# Shaping a minibinder against the cAMP receptor protein

Our target is a bacterial cAMP receptor protein, from a family known for sensing cyclic AMP. The site we will look at combines a helical stretch near the end of its chain with neighboring strands and loops.

Here is the target sequence: MTSGLEEFGIVDDDAPIARAPEISGGKPVEASDKKTDPEQIKKALEGISLFTGLLPTHLDRIAKLAREYEYTRNEYVFHHGDEGDGLYLVLDGAIRISRNMSGMGEEALAVLRPGQHFGEMSLIDDDVPRSADALCHENARLLKLPKFDLRDLMFVDRELAYELLWRFVRGLSSRLRDSNDRLMMLTATSKF

And here is our starting design, an 84-residue minibinder: EKESQRRAKEAEKIRKEVIKLFNEGDKAKLRKYMRDAVEKIKGELSPKDLRAMEKRVNGNLTREDDREFMVLIINFYVFPQFFV

Computed backbone of the complex, before any changes:
């Protein structure tokens, strides 16, 4: 857990401009130097908390969609305002979700660790751009489930769709509770 | 889910103890508690957040210092993962 990189300007307010037209900063693993064994992908999916208890046959179908990407520290996976391109699953490393408020500097919303996911709003709501930056905080390996492939799978496999949507609802409910807890603690702290 | 609740409980525990120790007036004891709290999570903090926490711990432990420390602690443990 302890990172040896924290004192070298990691994740400061002046993140490099990653404006270049590259949509995804990650290096595709599946395309060039590794033909990932489908069984290894399935095992990686078993480590994702979103998929806990999902039927093995459903995991098989998800594994067929997954594409692996590697990111280096300070690379952006996506920026606030980008069109959503899929659901991301953290296999290794860390991803910082943050939003840069005009004139206020960067505010971190979450740091995601192996087993966690992000970017699911692009599946739920077509017309909502990414609401935050996703920055590689520690060199990371991600699985990406491309938006349209996953939606197509959910359209034809309604039992899988039901399972995923229910899990997204539970996750959003938990996040709302966390946000409420944070607000209450901050309010209590300001009166101290 | 359960992990989120554990993190919130830890943040609340730290908040309550900082307030208690501040009200007791023993700055040495308060500073030690705050340092121990930072050390526990140091490996997960960005360099910026670590510097901000250490600034408060090594300062005069005024009410404002302690308030700002608690905000940083709450933000670390209880992150809203809800995209706005």

Every structure and every change in binding here is predicted; none is measured. Mutations are always in the binder, and each mutant is built on and compared with the best design so far, which we call the baseline.

## 1. Arg15Leu

We begin in the binder's first helix with Arg15Leu, which the calculation disfavors. A positive side chain becomes hydrophobic, but neither the starting design nor the mutant can be placed reliably on the target, so we have no contacts to explain the result.

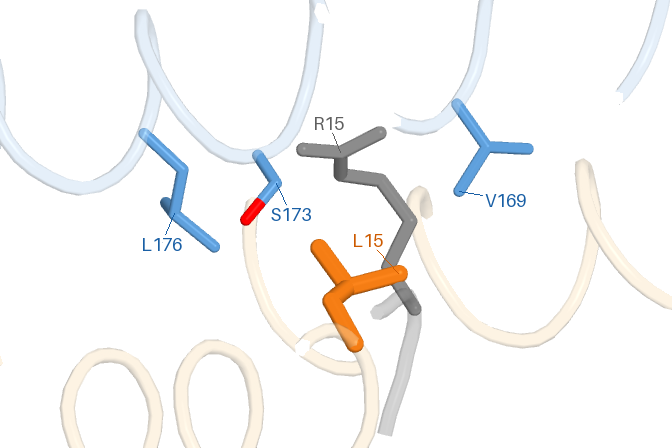
Arg15Leu, with the old binder laid onto the new pose, the old side chain in gray, the new in orange, and target Val169, Ser173 and Leu176 in blue. The close-ups each come from a single predicted structure, whose polar contacts are dashed; the description keeps to bonds found in a majority of the models.

## 2. Val78Ala

Val78Ala, in the loop that forms the binder's tail, also comes out behind in the prediction. Alanine offers less nonpolar surface than valine, though with the placement still uncertain we cannot say whether that matters. The starting design remains our baseline.

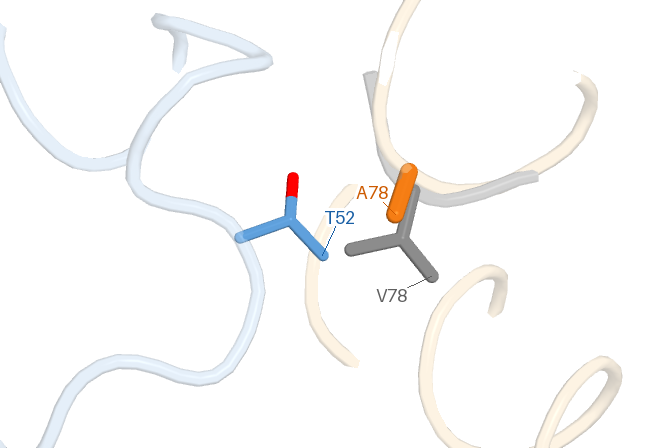
Val78Ala and target Thr52, with the old binder superimposed on the new pose.

## 3. Val71Ile

Now take Val71Ile, in the fourth helix: it comes out far ahead in the prediction. We have a credible complex, in which binder Ile71 rests against target Leu186 and Thr189. Isoleucine keeps valine's branched shape and adds one carbon, plausibly enough reach to meet this largely nonpolar face of the target helix. We carry it forward.

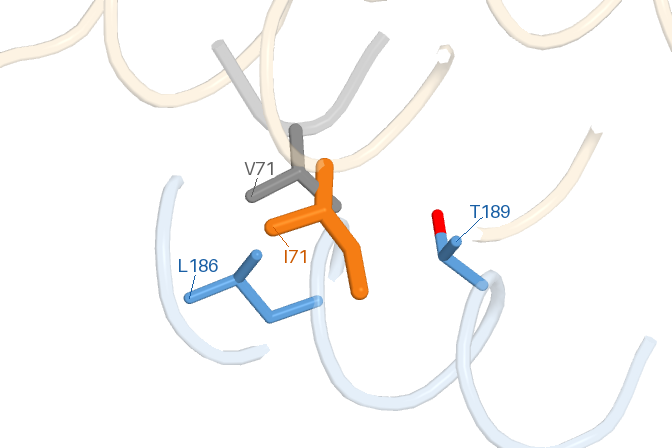
Val71Ile with target Leu186 and Thr189.

## 4. Phe79Pro

The calculation favors Phe79Pro, in the tail, and it joins the baseline. Both side chains only graze target Leu109 and Arg182, and binder Gln81 actually loses its packing against target Asp178 and Ser179. So contacts do not explain the gain. Proline restricts the backbone, and may help hold the tail in a suitable shape.

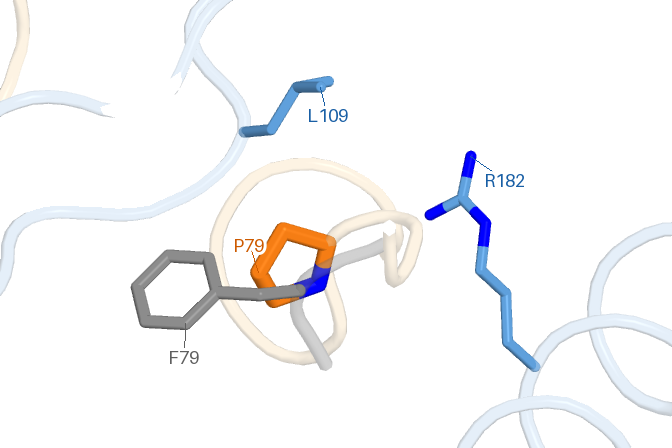
Phe79Pro with target Leu109 and Arg182.

## 5. Arg63Lys, Asp66Arg, Ile74His and Phe83Asn

This mutant combines Arg63Lys, Asp66Arg and Ile74His in the fourth helix with Phe83Asn in the tail, and it is strongly disfavored by the calculation. It no longer has a dependable placement.

Consider what the baseline has. Binder Arg63 lies against target Phe192 and hydrogen bonds to its backbone, while binder Asp66 just brushes it. Binder Ile74 covers target Met185 and Leu186. Binder Phe83 meets target Met121, Leu172 and Arg175, with a backbone hydrogen bond to target Ser131. Making those two hydrophobic residues polar is a likely cost, but we cannot single out any mutation. We keep none.

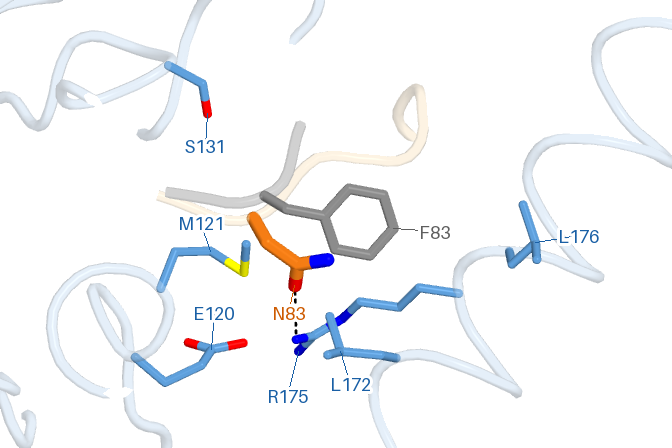
Phe83Asn with target residues including Met121, Ser131, Leu172 and Arg175.

## 6. Val84Tyr

At the tip of the tail, Val84Tyr comes out behind in the prediction. Valine nestles among target Phe78, Ile97, Phe118 and Ala132, and its backbone hydrogen bonds to the backbone of target Gly119, Glu120 and Met121. Of these partners, tyrosine retains only Ile97, Phe118 and Gly119, although binder Gln81 gains contact with target Asp178. The ring is probably too large to let the backbone seat fully. Valine stays.

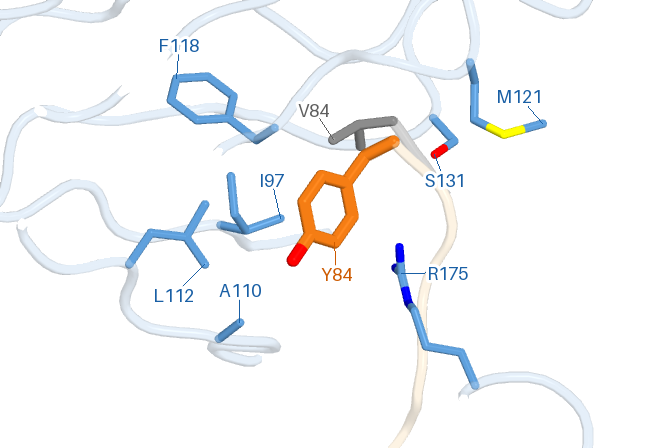
Val84Tyr with target residues including Ile97, Phe118 and Met121.

## 7. Val78Glu

Val78Glu, earlier in the tail, is disfavored by the calculation and set aside. Glutamate preserves valine's packing and backbone hydrogen bond with target Arg182, but loses target Met185. You might expect an acid to pair with that arginine, yet no salt bridge appears. The nonpolar contact seems more useful here than a charge.

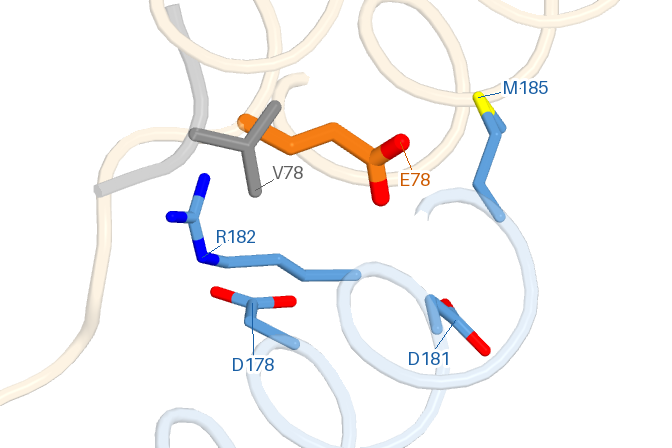
Val78Glu with target Asp178, Asp181, Arg182 and Met185.

## 8. Asp66Ala

With Asp66Ala, in the fourth helix, the prediction is about level. Alanine sits against target Phe192, which aspartate hardly reaches. In the tail, binder Pro80 picks up target Ala108, and binder Phe82 trades target Leu109 for Ile97 and Ala132. A methyl group is a reasonable neighbor for an aromatic ring, but these shifts bring no clear advantage, and the baseline stands.

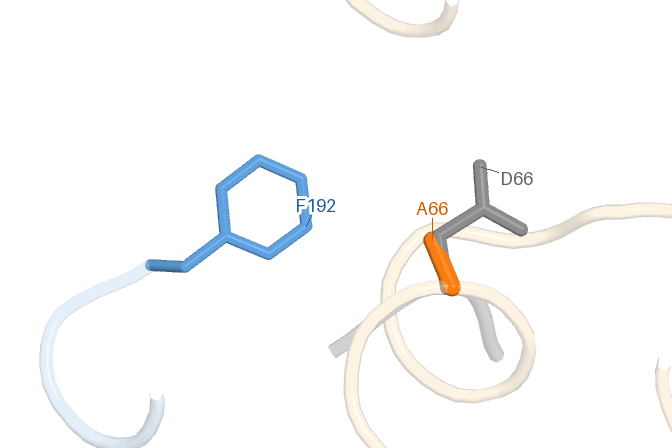
Asp66Ala with target Phe192.

## 9. Met70Phe, Val78Leu, Pro80Gln and Gln81Met

Put Met70Phe in the fourth helix together with Val78Leu, Pro80Gln and Gln81Met in the tail, and the mutant falls far behind in the prediction. Yet most contacts survive. Binder position 70 still meets target Thr189 and Phe192, position 80 still meets target Arg182, and position 78 adds target Asp181 to its partners. Binder Arg15 and Asp66 even gain packing against target Ala188 and Phe192, respectively.

What goes missing? Methionine at binder position 81 touches target Arg175 without glutamine's hydrogen bond, and binder Ile71 leaves target Leu186. Removing a proline may also loosen the tail. Any of these could contribute, and we keep the baseline.

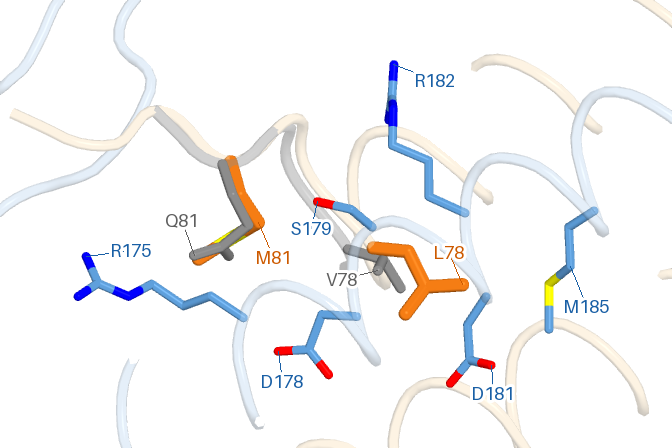
Val78Leu and Gln81Met with target residues including Arg175, Asp181, Arg182 and Met185.

## 10. Phe82Pro

Phe82Pro, in the tail, is neither favored nor disfavored by the calculation. Proline keeps the contact with target Leu109 and the backbone hydrogen bond to target Arg175, and adds target Ile97 and Ala110. Apparently a small nonpolar ring serves these strands about as well as a large aromatic one. The baseline is unchanged.

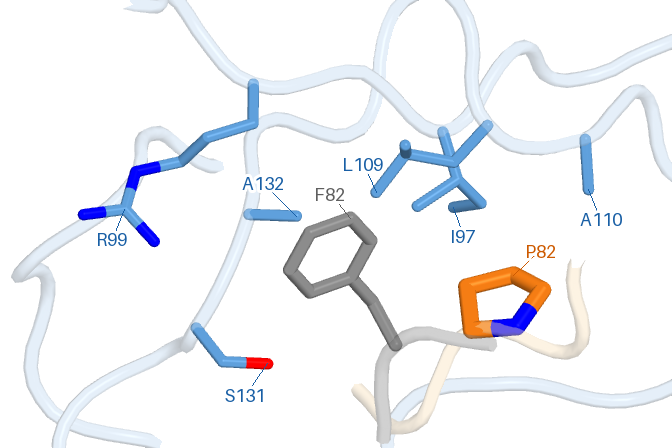
Phe82Pro with target residues including Ile97, Leu109 and Ala110.

## 11. Lys27Glu, Ile71Pro, Ile74Val and Phe82Pro

Together, Lys27Glu, Ile71Pro, Ile74Val and Phe82Pro come out far behind in the prediction, with no trustworthy complex. In the baseline, Lys27 in the second helix has no consistent target partner, Ile71 and Ile74 both lean on target Leu186, with Ile74 also on Met185, and Phe82 meets target Leu109. Since Phe82Pro is tolerated alone, a natural suspect is Ile71Pro: proline lacks the amide hydrogen a helix needs. That remains an inference, and we drop the whole set.

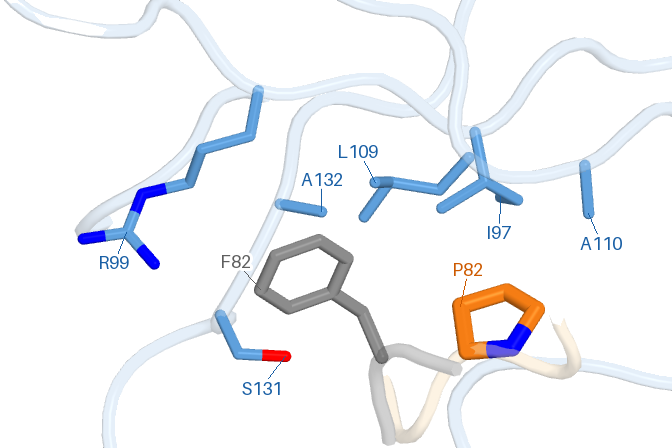
Phe82Pro in the combined mutant, with target residues including Ile97, Arg99 and Leu109.

## 12. Ile19Met

Back in the first helix, Ile19Met leaves the prediction essentially where it is. Both side chains lie against target Phe192, suggesting that this contact accepts either a branched or a flexible hydrophobic partner. We stay with isoleucine.

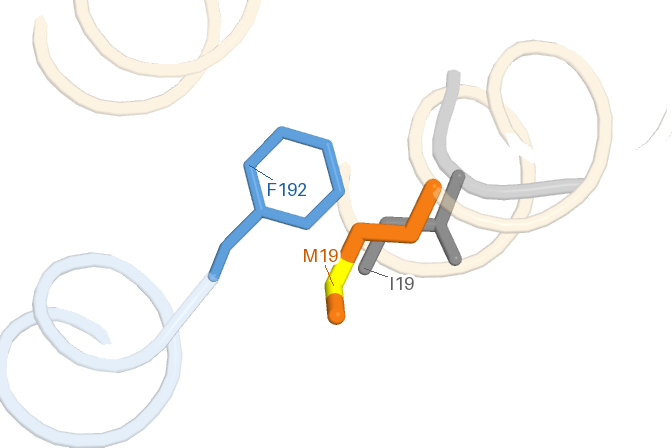
Ile19Met with target Phe192.

## 13. Lys48Tyr

Lys48Tyr, in the third helix, roughly ties with the baseline in the calculation. Lysine only skims target Met104, Gly105 and Glu106, and tyrosine makes no lasting contact. This position looks peripheral, which would explain why losing its charge matters so little. Lysine stays.

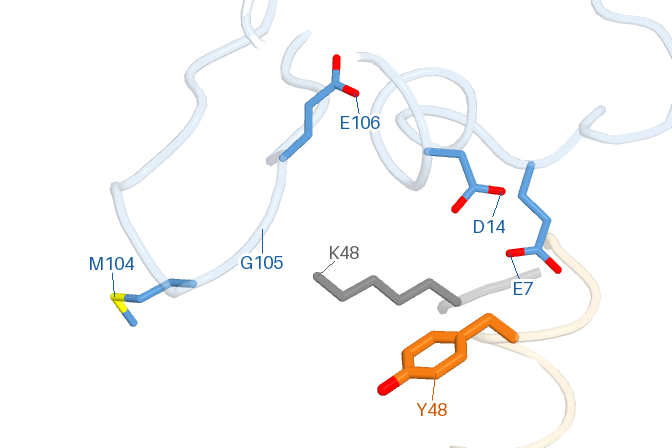
Lys48Tyr with target residues including Met104, Gly105 and Glu106.

## 14. Glu1Ser, Arg15Leu, Asp66Ala and Phe82Pro

The combination of Glu1Ser, Arg15Leu, Asp66Ala and Phe82Pro is favored by the calculation, and all four enter the baseline. At the start of the binder, serine lightly touches target Ser174, where glutamate has no regular partner. Binder Leu15 settles against target Met185, replacing arginine's glancing contacts with Met185, Ala188 and Thr189. Binder Ala66 closes onto target Phe192. Binder Pro82 exchanges target Leu109 for Ile97 and Ala110, keeping its backbone bond to Arg175.

Elsewhere, binder Ile71 gains target Thr189 and binder Gln81 gains target Asp178, while binder Phe83 loses target Met121.

Notice that Asp66Ala and Phe82Pro are each neutral alone, and Arg15Leu is disfavored in the starting design. Perhaps leucine helps only once the binder is seated against the target helix, but the credit belongs to the group.

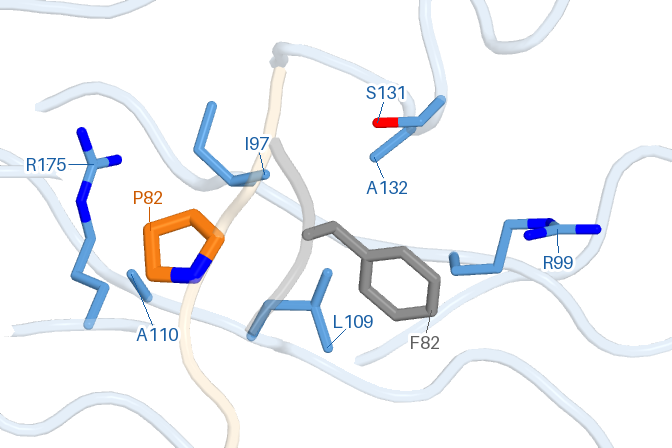
Phe82Pro with target residues including Ile97, Ala110 and Arg175.

## 15. Asn75Trp

Asn75Trp, in the fourth helix, comes out behind this baseline in the prediction. Asparagine hydrogen bonds to target Arg182; tryptophan instead presses against target Arg182 and Leu5. Binder Pro82 and Phe83 also gain target Leu109 and Met121, respectively. The added packing seems not to repay the lost polar bond, so we keep asparagine.

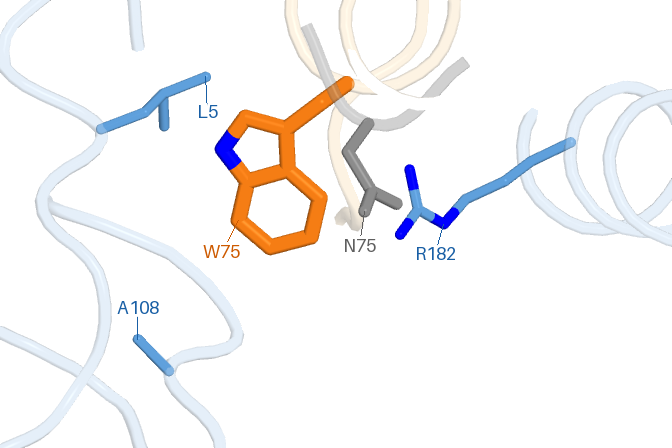
Asn75Trp with target Leu5, Ala108 and Arg182.

## 16. Arg63His

The calculation is largely indifferent to Arg63His, in the fourth helix. Both residues rest against target Phe192. Histidine adds a hydrogen bond to that residue's backbone while binder Arg67 loses its own, so the changes may simply cancel. We retain arginine.

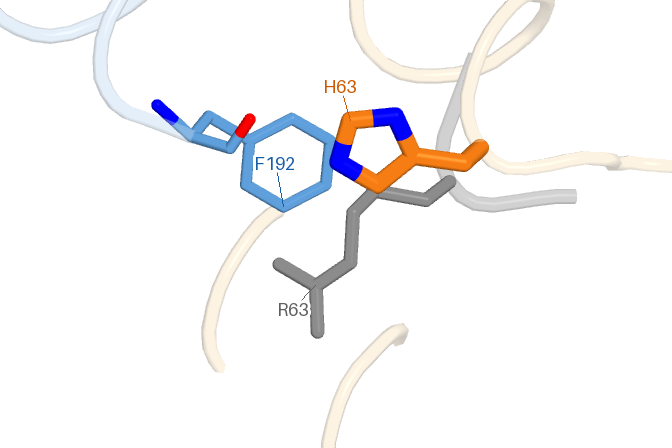
Arg63His with target Phe192.

## 17. Ile71Lys, Pro79Glu, Phe83Leu and Val84Tyr

Here Ile71Lys in the fourth helix accompanies Pro79Glu, Phe83Leu and Val84Tyr in the tail, and the calculation strongly disfavors them. Binder position 71 still meets target Thr189, and position 79 still grazes target Arg182.

The visible losses are near the tip. Binder Leu83 touches target Met121 but gives up Leu172, Arg175 and the backbone bond to Ser131. Binder Tyr84 keeps only target Ile97, losing the backbone hydrogen bonds, and binder Pro82 slides from target Ile97 to Leu109. This looks like an unseated tail, consistent with Val84Tyr alone, though the other mutations may share the blame. The baseline holds.

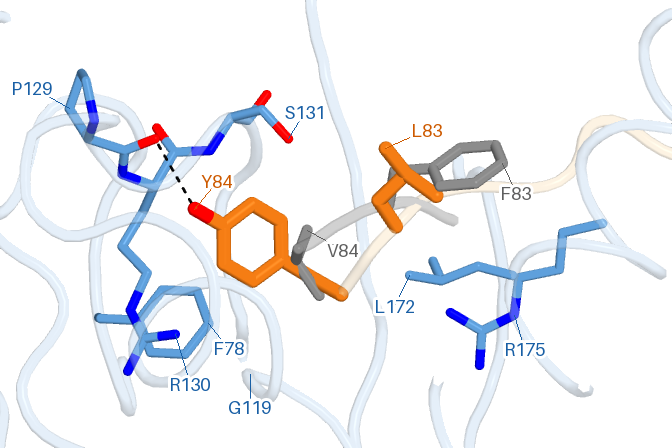
Val84Tyr and Phe83Leu with target residues including Phe78, Gly119, Ser131 and Leu172.

## 18. Ile74Val

Ile74Val, in the fourth helix, comes out about even in the prediction. Valine is a carbon shorter but still reaches target Met185 and Leu186, which probably explains the tolerance. Meanwhile, target Thr189 gains binder Leu15 as a neighbor and loses binder Met70. We keep isoleucine.

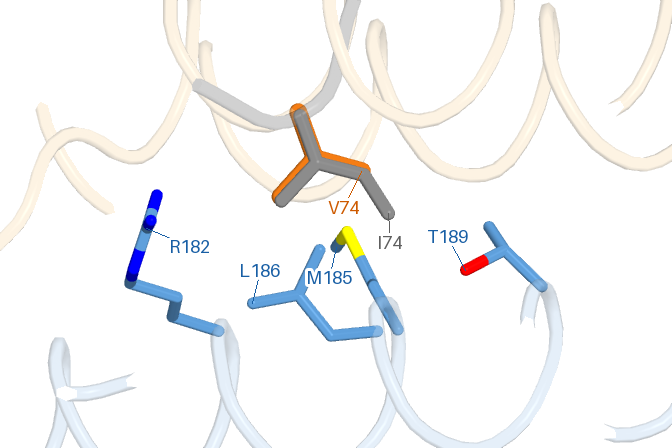
Ile74Val with target Arg182, Met185, Leu186 and Thr189.

## What this target wants from a binder

The best design overall is mutant 14, far ahead of the start in the prediction and with a confidently modelled interface. It carries Glu1Ser, Arg15Leu, Asp66Ala, Val71Ile, Phe79Pro and Phe82Pro.

Here is its sequence: SKESQRRAKEAEKILKEVIKLFNEGDKAKLRKYMRDAVEKIKGELSPKDLRAMEKRVNGNLTREDAREFMILIINFYVPPQPFV

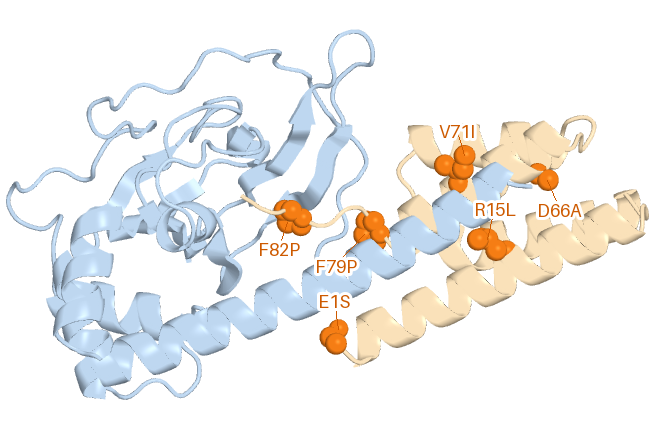
The whole final complex, with the target in pale blue, the binder in pale orange, and side chains that differ from the start as orange spheres.

So what should you take away? First, the predictions favor a mostly nonpolar face against the target's Met185, Leu186, Thr189 and Phe192. Isoleucine at binder position 71 has the clearest support, alongside hydrophobic residues at 15, 19, 22, 70 and 74. There is some freedom here: the binder tolerates methionine at 19, histidine at 63 and valine at 74.

Second, they favor keeping specific chemistry around target Arg182: binder Asn75 for its hydrogen bond, and binder Val78 for its backbone bond and nonpolar reach toward target Met185. Proline is preferred to phenylalanine at binder position 79, perhaps for its shape.

Third, they favor a closely fitted tail, with proline or phenylalanine at binder position 82, binder Phe83 against target Leu172 and Arg175, and a compact Val84 whose backbone bonds to target Gly119 through Met121.

The predictions argue against tyrosine at binder position 84, tryptophan at 75, and glutamate or alanine at 78. Less certainly, because the evidence comes from combined mutations, they also warn against proline or lysine at 71 and polar residues at 74 and 83.